# Side-chain replacements in a nanobody against hydroxymyristoyl-ACP dehydratase

The target is hydroxymyristoyl-ACP dehydratase from Bacteroidales.

Target sequence: MRKVPIIHGEGILNLIPQRPPIVMVGSFCGIEGNCSYSALTITADNIFCQGDELQEAGIIEHIAQSAAARIGYLYLQKNEPVPLGFIGSVDKLILHRLPKVGQELFTEITIIQEVFDITLISACVSAAEEMIAECRMKIFLDKK

Starting nanobody, numbered sequentially along the chain: EVQLVESGGGLVQAGGSLRLSCVASGIPPSLLNVAWYRQPPGNERDWVATIIGDSVVYADSVKGRFTVSRDNAKNTLYLQMNSLEPEDTATYYCWDVDRDIWGQGTLVTVSS

In silico complex, binder last:
């Protein structure tokens, strides 16, 4: 699990199309093989929080933006324009617990399969070395 | 063995300028993806800037004052630091983010 940011803070806007107030990735920590790593610190003003807990919709958005950040990073490495991506489906979601304000999420995105313009990924989200959530997600890339 | 060596640190007055170099050895000339970090005395390392391909991303605290550039023929990256402030005092490190290799650091001291 890589946790040292390669790109952090406002620099994330170079990797993903989302903008404030819906930026749900704080750091991109790199790629090893078919895995990528990202992080987010949960703040009290996060729009997906109810009370002191980040809700399921915020976790799904964080996973989606983490996958987008991986794609954006690969395209920056190639000196190519970052393509738009769209979520096709979220499958096999398991939510172990809702994370709390002040915690830092660490997320691993694994590429399972690429067929035509569809990429199947799995995601594992943890905080304080405990599992928060996991799922599979299909992503469509618009390369034109 | 691939190694990164930072150089160009030293003592400079506030408002001054300094150029740091990061030289990669042990590999043929190539496009390096590098992050610059700094560690102020008694504090943790802070991200400064990252160059990926032709794109450079800066921390807010250094935007407009620091510039990253490269000379791929020499496997060298540069960090040009202008309008230096005492808060910029730190050991500066370069990090090859693809190979996960850090340099040893070069000390920059900015006096008031």
């Amino acid at each position: 699990m890589r946790k040292v940011p390669i790109i952090h803070g406002e620099g994330i806007l170079n990797l993903i199309p989302q903008r404030p107030p819906i930026v749900m990735v704080g750091s991109f920590c790199g790629i090893e093989g078919n895995c990528s790593y990202s992080a987010l610190t949960i703040t009290a003003d996060n729009i997906f929080c109810q009370g002191d807990e980040l809700q399921e919709a915020g976790i799904i958005e964080h996973i989606a933006q983490s996958a987008a950040a991986r794609i954006g990073y690969l395209y920056l490495q190639k000196n190519e324009p970052v393509p738009l991506g769209f979520i096709g489906s979220v499958d096999k979601l398991i939510l172990h617990r809702l994370p709390k304000v002040g915690q830092e999420l660490f997320t691993e995105i694994t590429i399972i399969q690429e067929v035509f313009d569809i990429t199947l990924i799995s995601a594992c989200v943890s905080a304080a070395e405990e599992m928060i959530a996991e799922c599979r997600m299909k992503i469509f890339l618009d390369k034109k | 063995e691939v190694q990164l060596v930072e150089s160009g640190g030293g003592l400079v007055q506030a408002g001054g300028s300094l150029r740091l170099s990061c030289v990669a050895s042990g590999i043929p000339p190539s496009l390096l993806n590098v992050a610059w970090y700094r560690q102020p005395p008694g504090n943790e390392r802070d991200w400064v800037a990252t160059i990926i391909g032709d794109s450079v991303v800066y921390a807010d605290s250094v935007k407009g004052r620091f510039t990253v550039s490269r000379d791929n023929a020499k496997n060298t990256l540069y960090l040009q630091m202008n309008s230096l402030e005492p808060e910029d005092t730190a050991t500066y490190y370069c990090w090859d983010v693809d190979r996960d290799i850090w340099g040893q650091g070069t000390l920059v001291t900015v006096s008031s």

Every structure and binding outcome here is a computational prediction, and none comes from an experiment.

## S55M

The predicted consequence of S55M is weaker binding than the starting design, which remains the baseline. S55 in CDR2 only grazes target L76, whereas methionine rests against target I7, N14 and L76. However, binder W47 loses its hydrogen bond to the target I6 backbone, and binder T50 and V57 lose contact with target I7 and N14, respectively. The longer side chain may be crowding its neighbours.

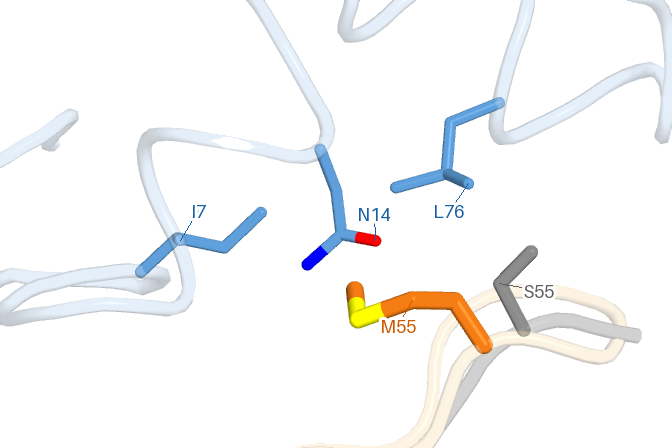
S55M with target I7, N14 and L76, showing the old side chain in gray, the new one in orange and target residues in blue. In every panel, a dashed line is a polar contact in that particular model; the text counts only contacts that most of the models share.

## V57L

V57L is predicted to be roughly neutral for binding, so valine stays. This CDR2 side chain goes from touching target G11 and N14 to touching I7 and N14. Binder S55 settles against target L76, while binder T50 loses target I7. It looks like an even trade.

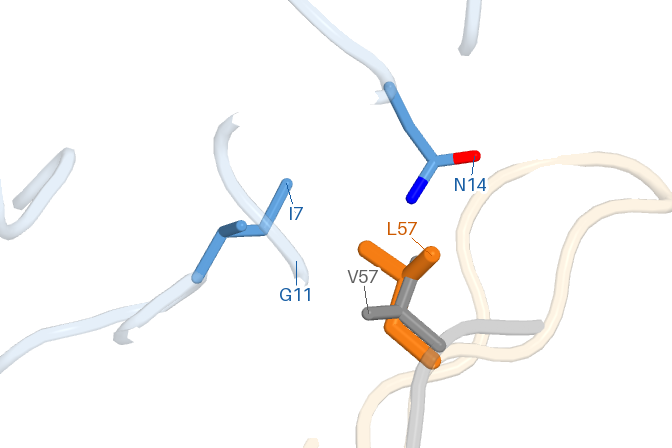
V57L beside target I7, G11 and N14.

## D98Q

Following D98Q, the nanobody is expected to bind far less tightly, and the baseline stands. D98 in CDR3 hydrogen-bonds to Q77 on a target helix, but the glutamine candidate cannot be placed reliably. Since glutamine can also form hydrogen bonds, the negative charge may be what matters.

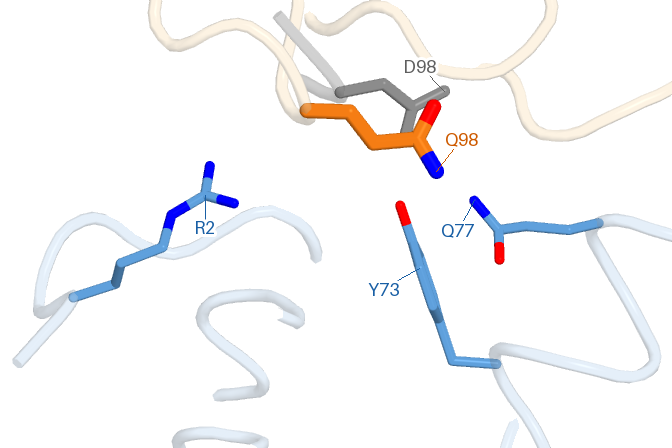
D98Q laid onto the earlier design's pose, with target R2, Y73 and Q77.

## G53N and D98E

Given G53N and D98E, the candidate is expected to surpass the baseline, and both replacements carry forward. In CDR2, G53 only brushes target L76 and N79, while asparagine lies against Q77 and N79 and hydrogen-bonds to the Q77 backbone. In CDR3, glutamate keeps the charge and the bond to target Q77, and with its extra methylene also bonds to target Y73. Binder D54 still bonds to target N79, though no longer through its own backbone. Either replacement, or both, could account for the gain.

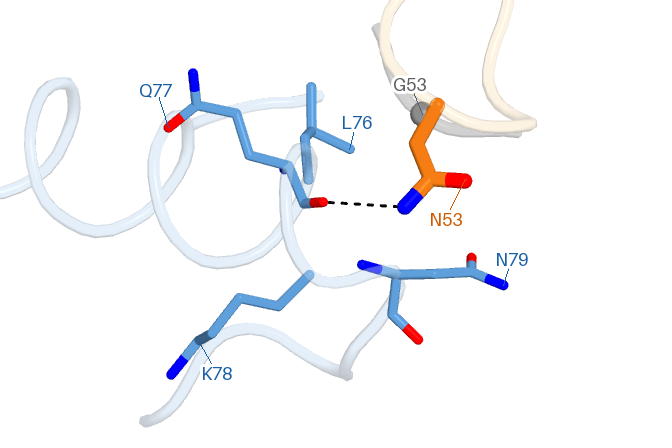
G53N with target L76, Q77, K78 and N79.

## E98Y

When E98Y is introduced, predicted binding declines sharply, so glutamate stays. E98 bonds to target Y73 and Q77, whereas the tyrosine candidate yields no trustworthy complex. As with glutamine, a neutral polar group seems a poor substitute for a carboxylate.

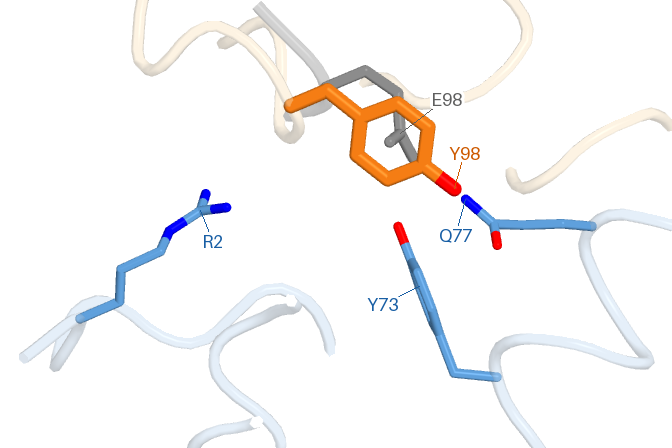
E98Y overlaid on the earlier design's pose, near target R2, Y73 and Q77.

## S55F and V97E

The computed verdict on S55F with V97E is greatly reduced binding, and neither is kept. F55 lies against target N14 and L76, where serine hardly reached L76. In CDR3, E97 retains valine's backbone bond to target R2 and contact with I6. It adds a salt bridge to R2, packing against target R2, G30 and Y73, and hydrogen bonds to Y73 and the target I31 backbone.

Binder N33 also gains contacts with target Y73 and Q77, but binder W47 and D54 lose their bonds to target I6 and N79, respectively. The W47 loss echoes S55M and suggests trouble with bulk at 55, although this pair cannot isolate the cause.

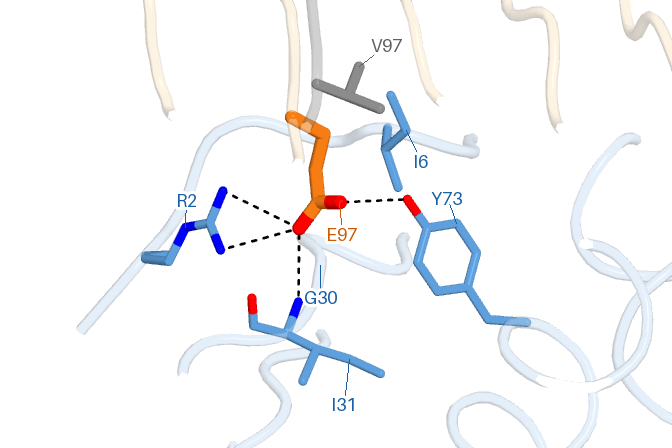
V97E among target R2, I6, G30, I31 and Y73.

## V57I

The predicted consequence of V57I is stronger binding, making this the new baseline. Valine at this stage touches target I7 and N14. Isoleucine covers G11 as well, and binder N53 gains a hydrogen bond to target N79. Unlike leucine, isoleucine adds a carbon while keeping valine's branching near the backbone, which may fit this patch better.

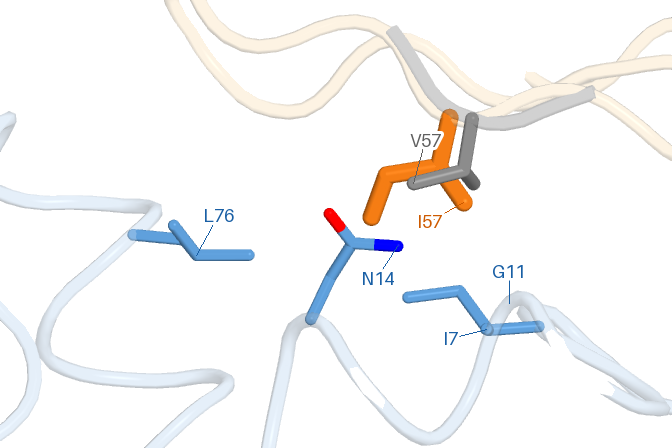
V57I with target I7, G11, N14 and L76.

## T50V and I57P

T50V with I57P is predicted to be highly unfavorable for binding, and the pair is dropped. In the baseline, T50 in CDR2 sits against target I6 and I7 and bonds to the I6 backbone, while I57 covers target I7, G11 and N14. The candidate has no dependable placement. Valine lacks threonine's hydroxyl and proline can distort a backbone, so either could be responsible.

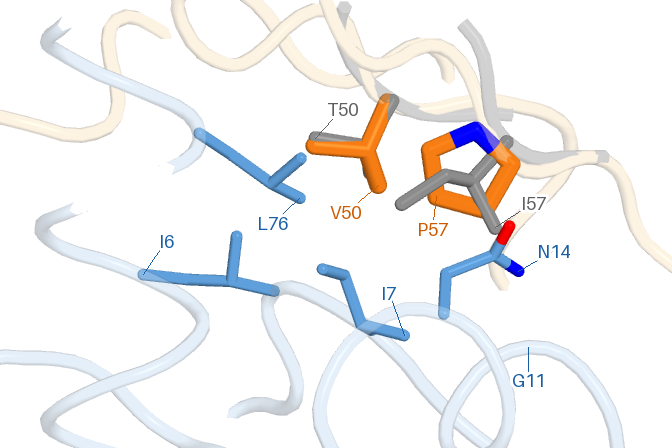
I57P and T50V laid onto the earlier design's pose, with target I6, I7, G11, N14 and L76.

## N33D

Following N33D, the nanobody is expected to bind less tightly, so asparagine stays. N33 in CDR1 only skims target Y73 and Q77. Aspartate hydrogen-bonds to both, but binder E98 loses its bond to Y73. A second acid in this area may cost more than its bonds return.

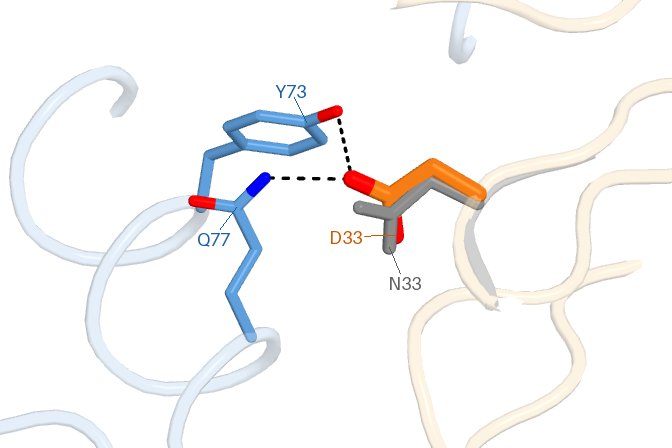
N33D beside target Y73 and Q77.

## S55N

Given S55N, the candidate is expected to outperform the baseline, and it takes over. Where serine grazed target L76, asparagine rests against it and hydrogen-bonds to its backbone and to target N79. Binder N53 gives up its bond to N79, and binder D54 its packing there. A compact amide appears to suit the polar groups at this helix end better than a large hydrophobe does.

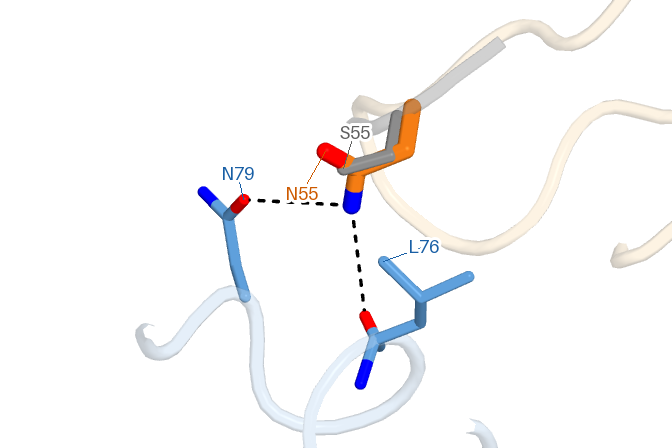
S55N with target L76 and N79.

## I57K

When I57K is introduced, modelled binding falls steeply, and isoleucine is retained. I57 covers target I7, G11 and N14, while the lysine candidate finds no convincing position. Burying a flexible, charged side chain against this partly nonpolar patch is probably costly.

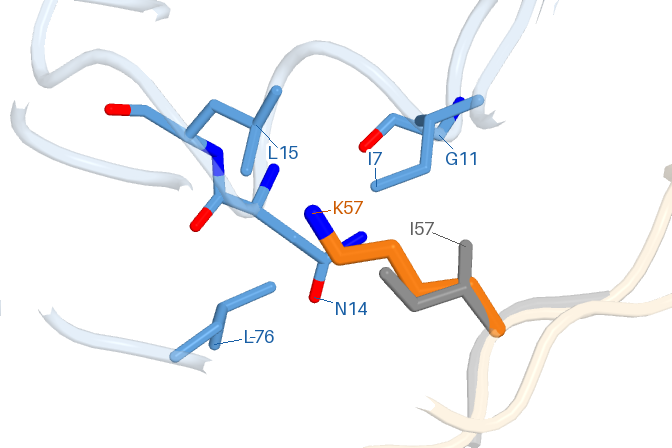
I57K overlaid on the earlier design's pose, with target I7, G11, N14, L15 and L76.

## L31E and N33D

The computed verdict on L31E with N33D is much weaker binding, so the baseline holds. In CDR1, position 31 has no stable target contact before or after, and position 33 only brushes target Q77 in both cases. The contacts do not explain this drop.

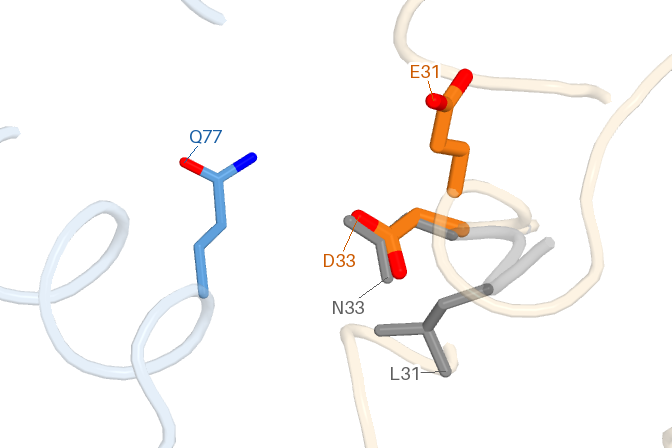
N33D and L31E with target Q77.

## D100K

The predicted consequence of D100K is weakened binding, and aspartate stays. This CDR3 position trades a faint contact with target R2 for faint ones with target C29 and E32. Binder D54 regains packing against target N79, but binder V97 loses its backbone bond to R2 and binder W95 loses target P5. Reversing the charge near an arginine may unsettle the hold on the target's N-terminal segment.

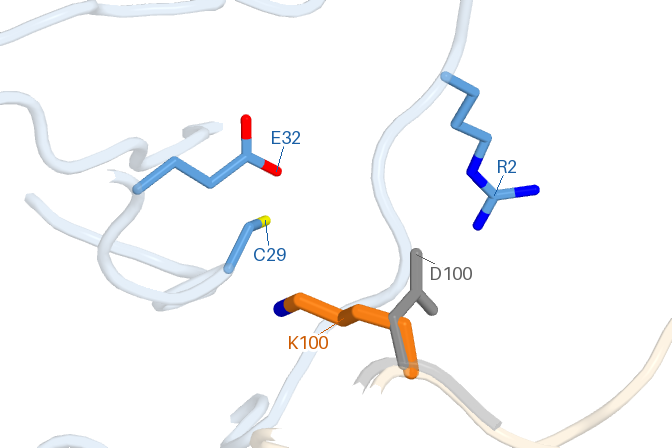
D100K with target R2, C29 and E32.

## T50W

T50W is predicted to be strongly unfavorable for binding and is not kept. Threonine fits against target I6 and I7 and bonds to the I6 backbone. With tryptophan, no reliable complex emerges, plausibly because the hydroxyl is gone and the ring is too large for the space.

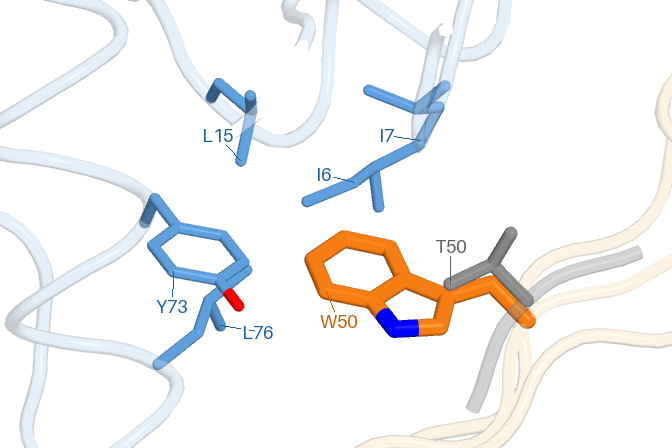
T50W laid onto the earlier design's pose, with target I6, I7, L15, Y73 and L76.

## V97L and E98K

Following V97L and E98K, the nanobody is expected to bind far less tightly, and both are discarded. In the baseline, V97 engages target R2 and I6, and E98 bonds to target Y73 and Q77. The candidate's placement is too uncertain to assign contacts. Losing the acid fits the earlier results at 98, but leucine may contribute too.

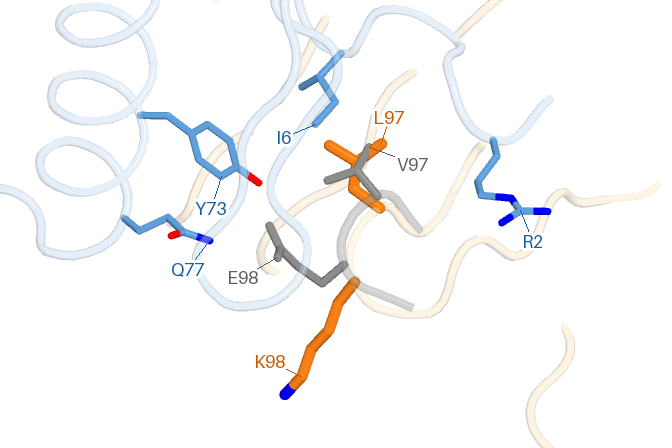
V97L and E98K with target R2, I6, Y73 and Q77.

## V97Y

Given V97Y, the candidate is expected to fall short of the baseline, so valine stays. Tyrosine keeps contact with target I6 and reaches target Y73, and binder D54 gains packing and a backbone bond with target N79. However, the bond from the backbone of 97 to target R2 disappears, perhaps because the ring shifts CDR3.

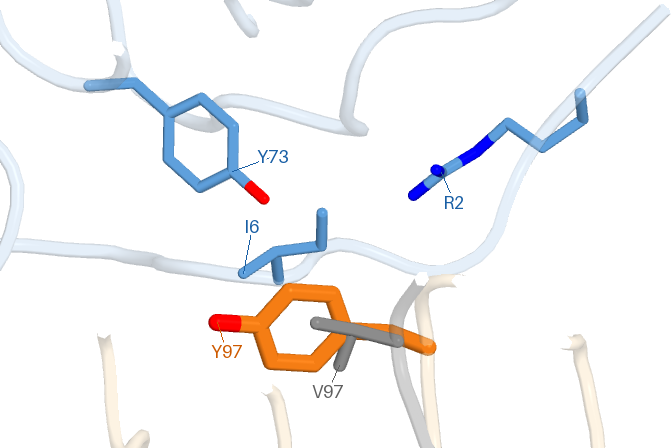
V97Y beside target R2, I6 and Y73.

## N55G and E98G

When N55G and E98G are introduced, predicted binding drops heavily, leaving the baseline unchanged. The glycines remove the side chains that bond to target L76 and N79 (from 55) and Y73 and Q77 (from 98), and no credible bound arrangement results. Lost bonds and looser loops are both plausible causes, and the two positions cannot be separated.

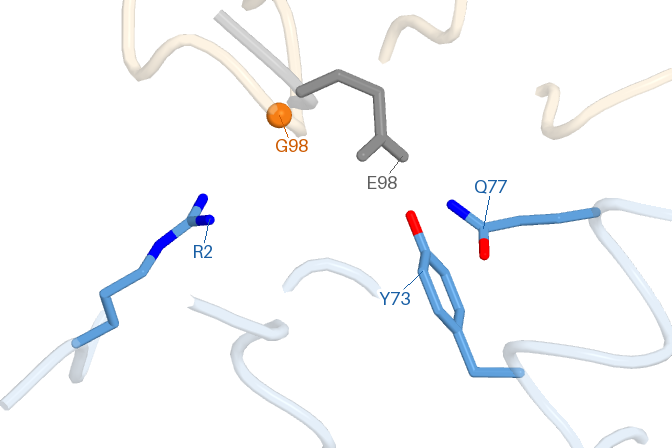
E98G overlaid on the earlier design's pose, with target R2, Y73 and Q77.

## W95M

The computed verdict on W95M is sharply reduced binding, so tryptophan stays. W95 in CDR3 spans target V4, P5 and I6, whereas methionine scarcely reaches I6. Binder N55 and V97 also lose their bonds to target N79 and R2, respectively. Binder W47 gains packing against I6 and binder K63 forms a salt bridge with target E10, but these apparently cannot replace the broad ring.

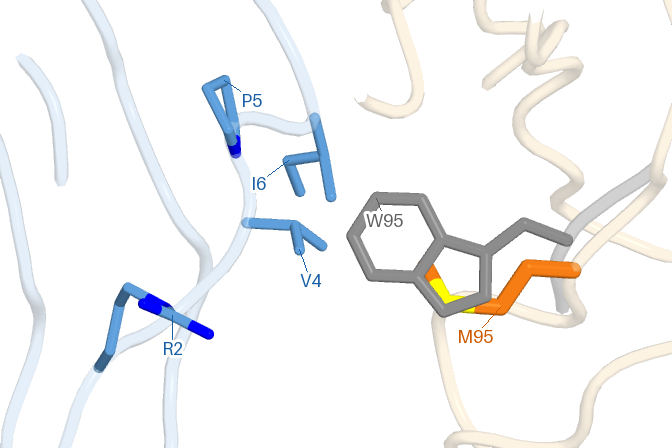
W95M with target R2, V4, P5 and I6.

## The resulting design and what the predictions favor

The best design carries G53N, S55N, V57I and D98E. It is predicted to bind far better than the start, with a confidently modelled interface.

Final sequence: EVQLVESGGGLVQAGGSLRLSCVASGIPPSLLNVAWYRQPPGNERDWVATIINDNVIYADSVKGRFTVSRDNAKNTLYLQMNSLEPEDTATYYCWDVERDIWGQGTLVTVSS

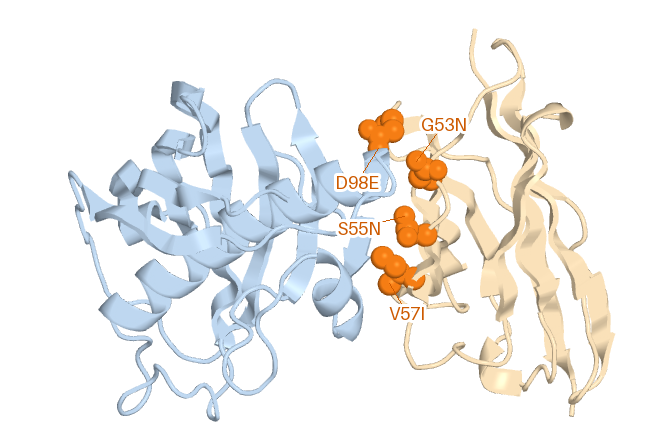
The whole final complex, with the target in pale blue, the binder in pale orange and side chains that differ from the start as orange spheres.

Along the target's N-terminal stretch, R2 to H8, the predictions favor aromatic packing combined with backbone hydrogen bonds. Binder W95 supplies a broad ring, T50 a small hydroxyl-bearing side chain, and V97 a compact hydrophobe whose backbone bonds to target R2. Framework Y37, W47 and W102 also line this stretch, though none is varied here. Nearby, isoleucine at binder 57 is the best fit tried for target I7, G11 and N14.

Around target Y73 to N79, the predictions favor polar partners alongside the packing of binder I52: an acid at 98 and asparagine at 55. Glutamate at 98 and asparagine at 53 are supported as an improvement only together.

The predictions disfavor removing the acid at binder 98, large hydrophobes at 50 or 55, tyrosine at 97, lysine at 57 or 100, aspartate at 33 and loss of the ring at 95. Extra contacts alone are a poor guide, since several candidates gain them, lose an existing hydrogen bond and are predicted to bind more weakly.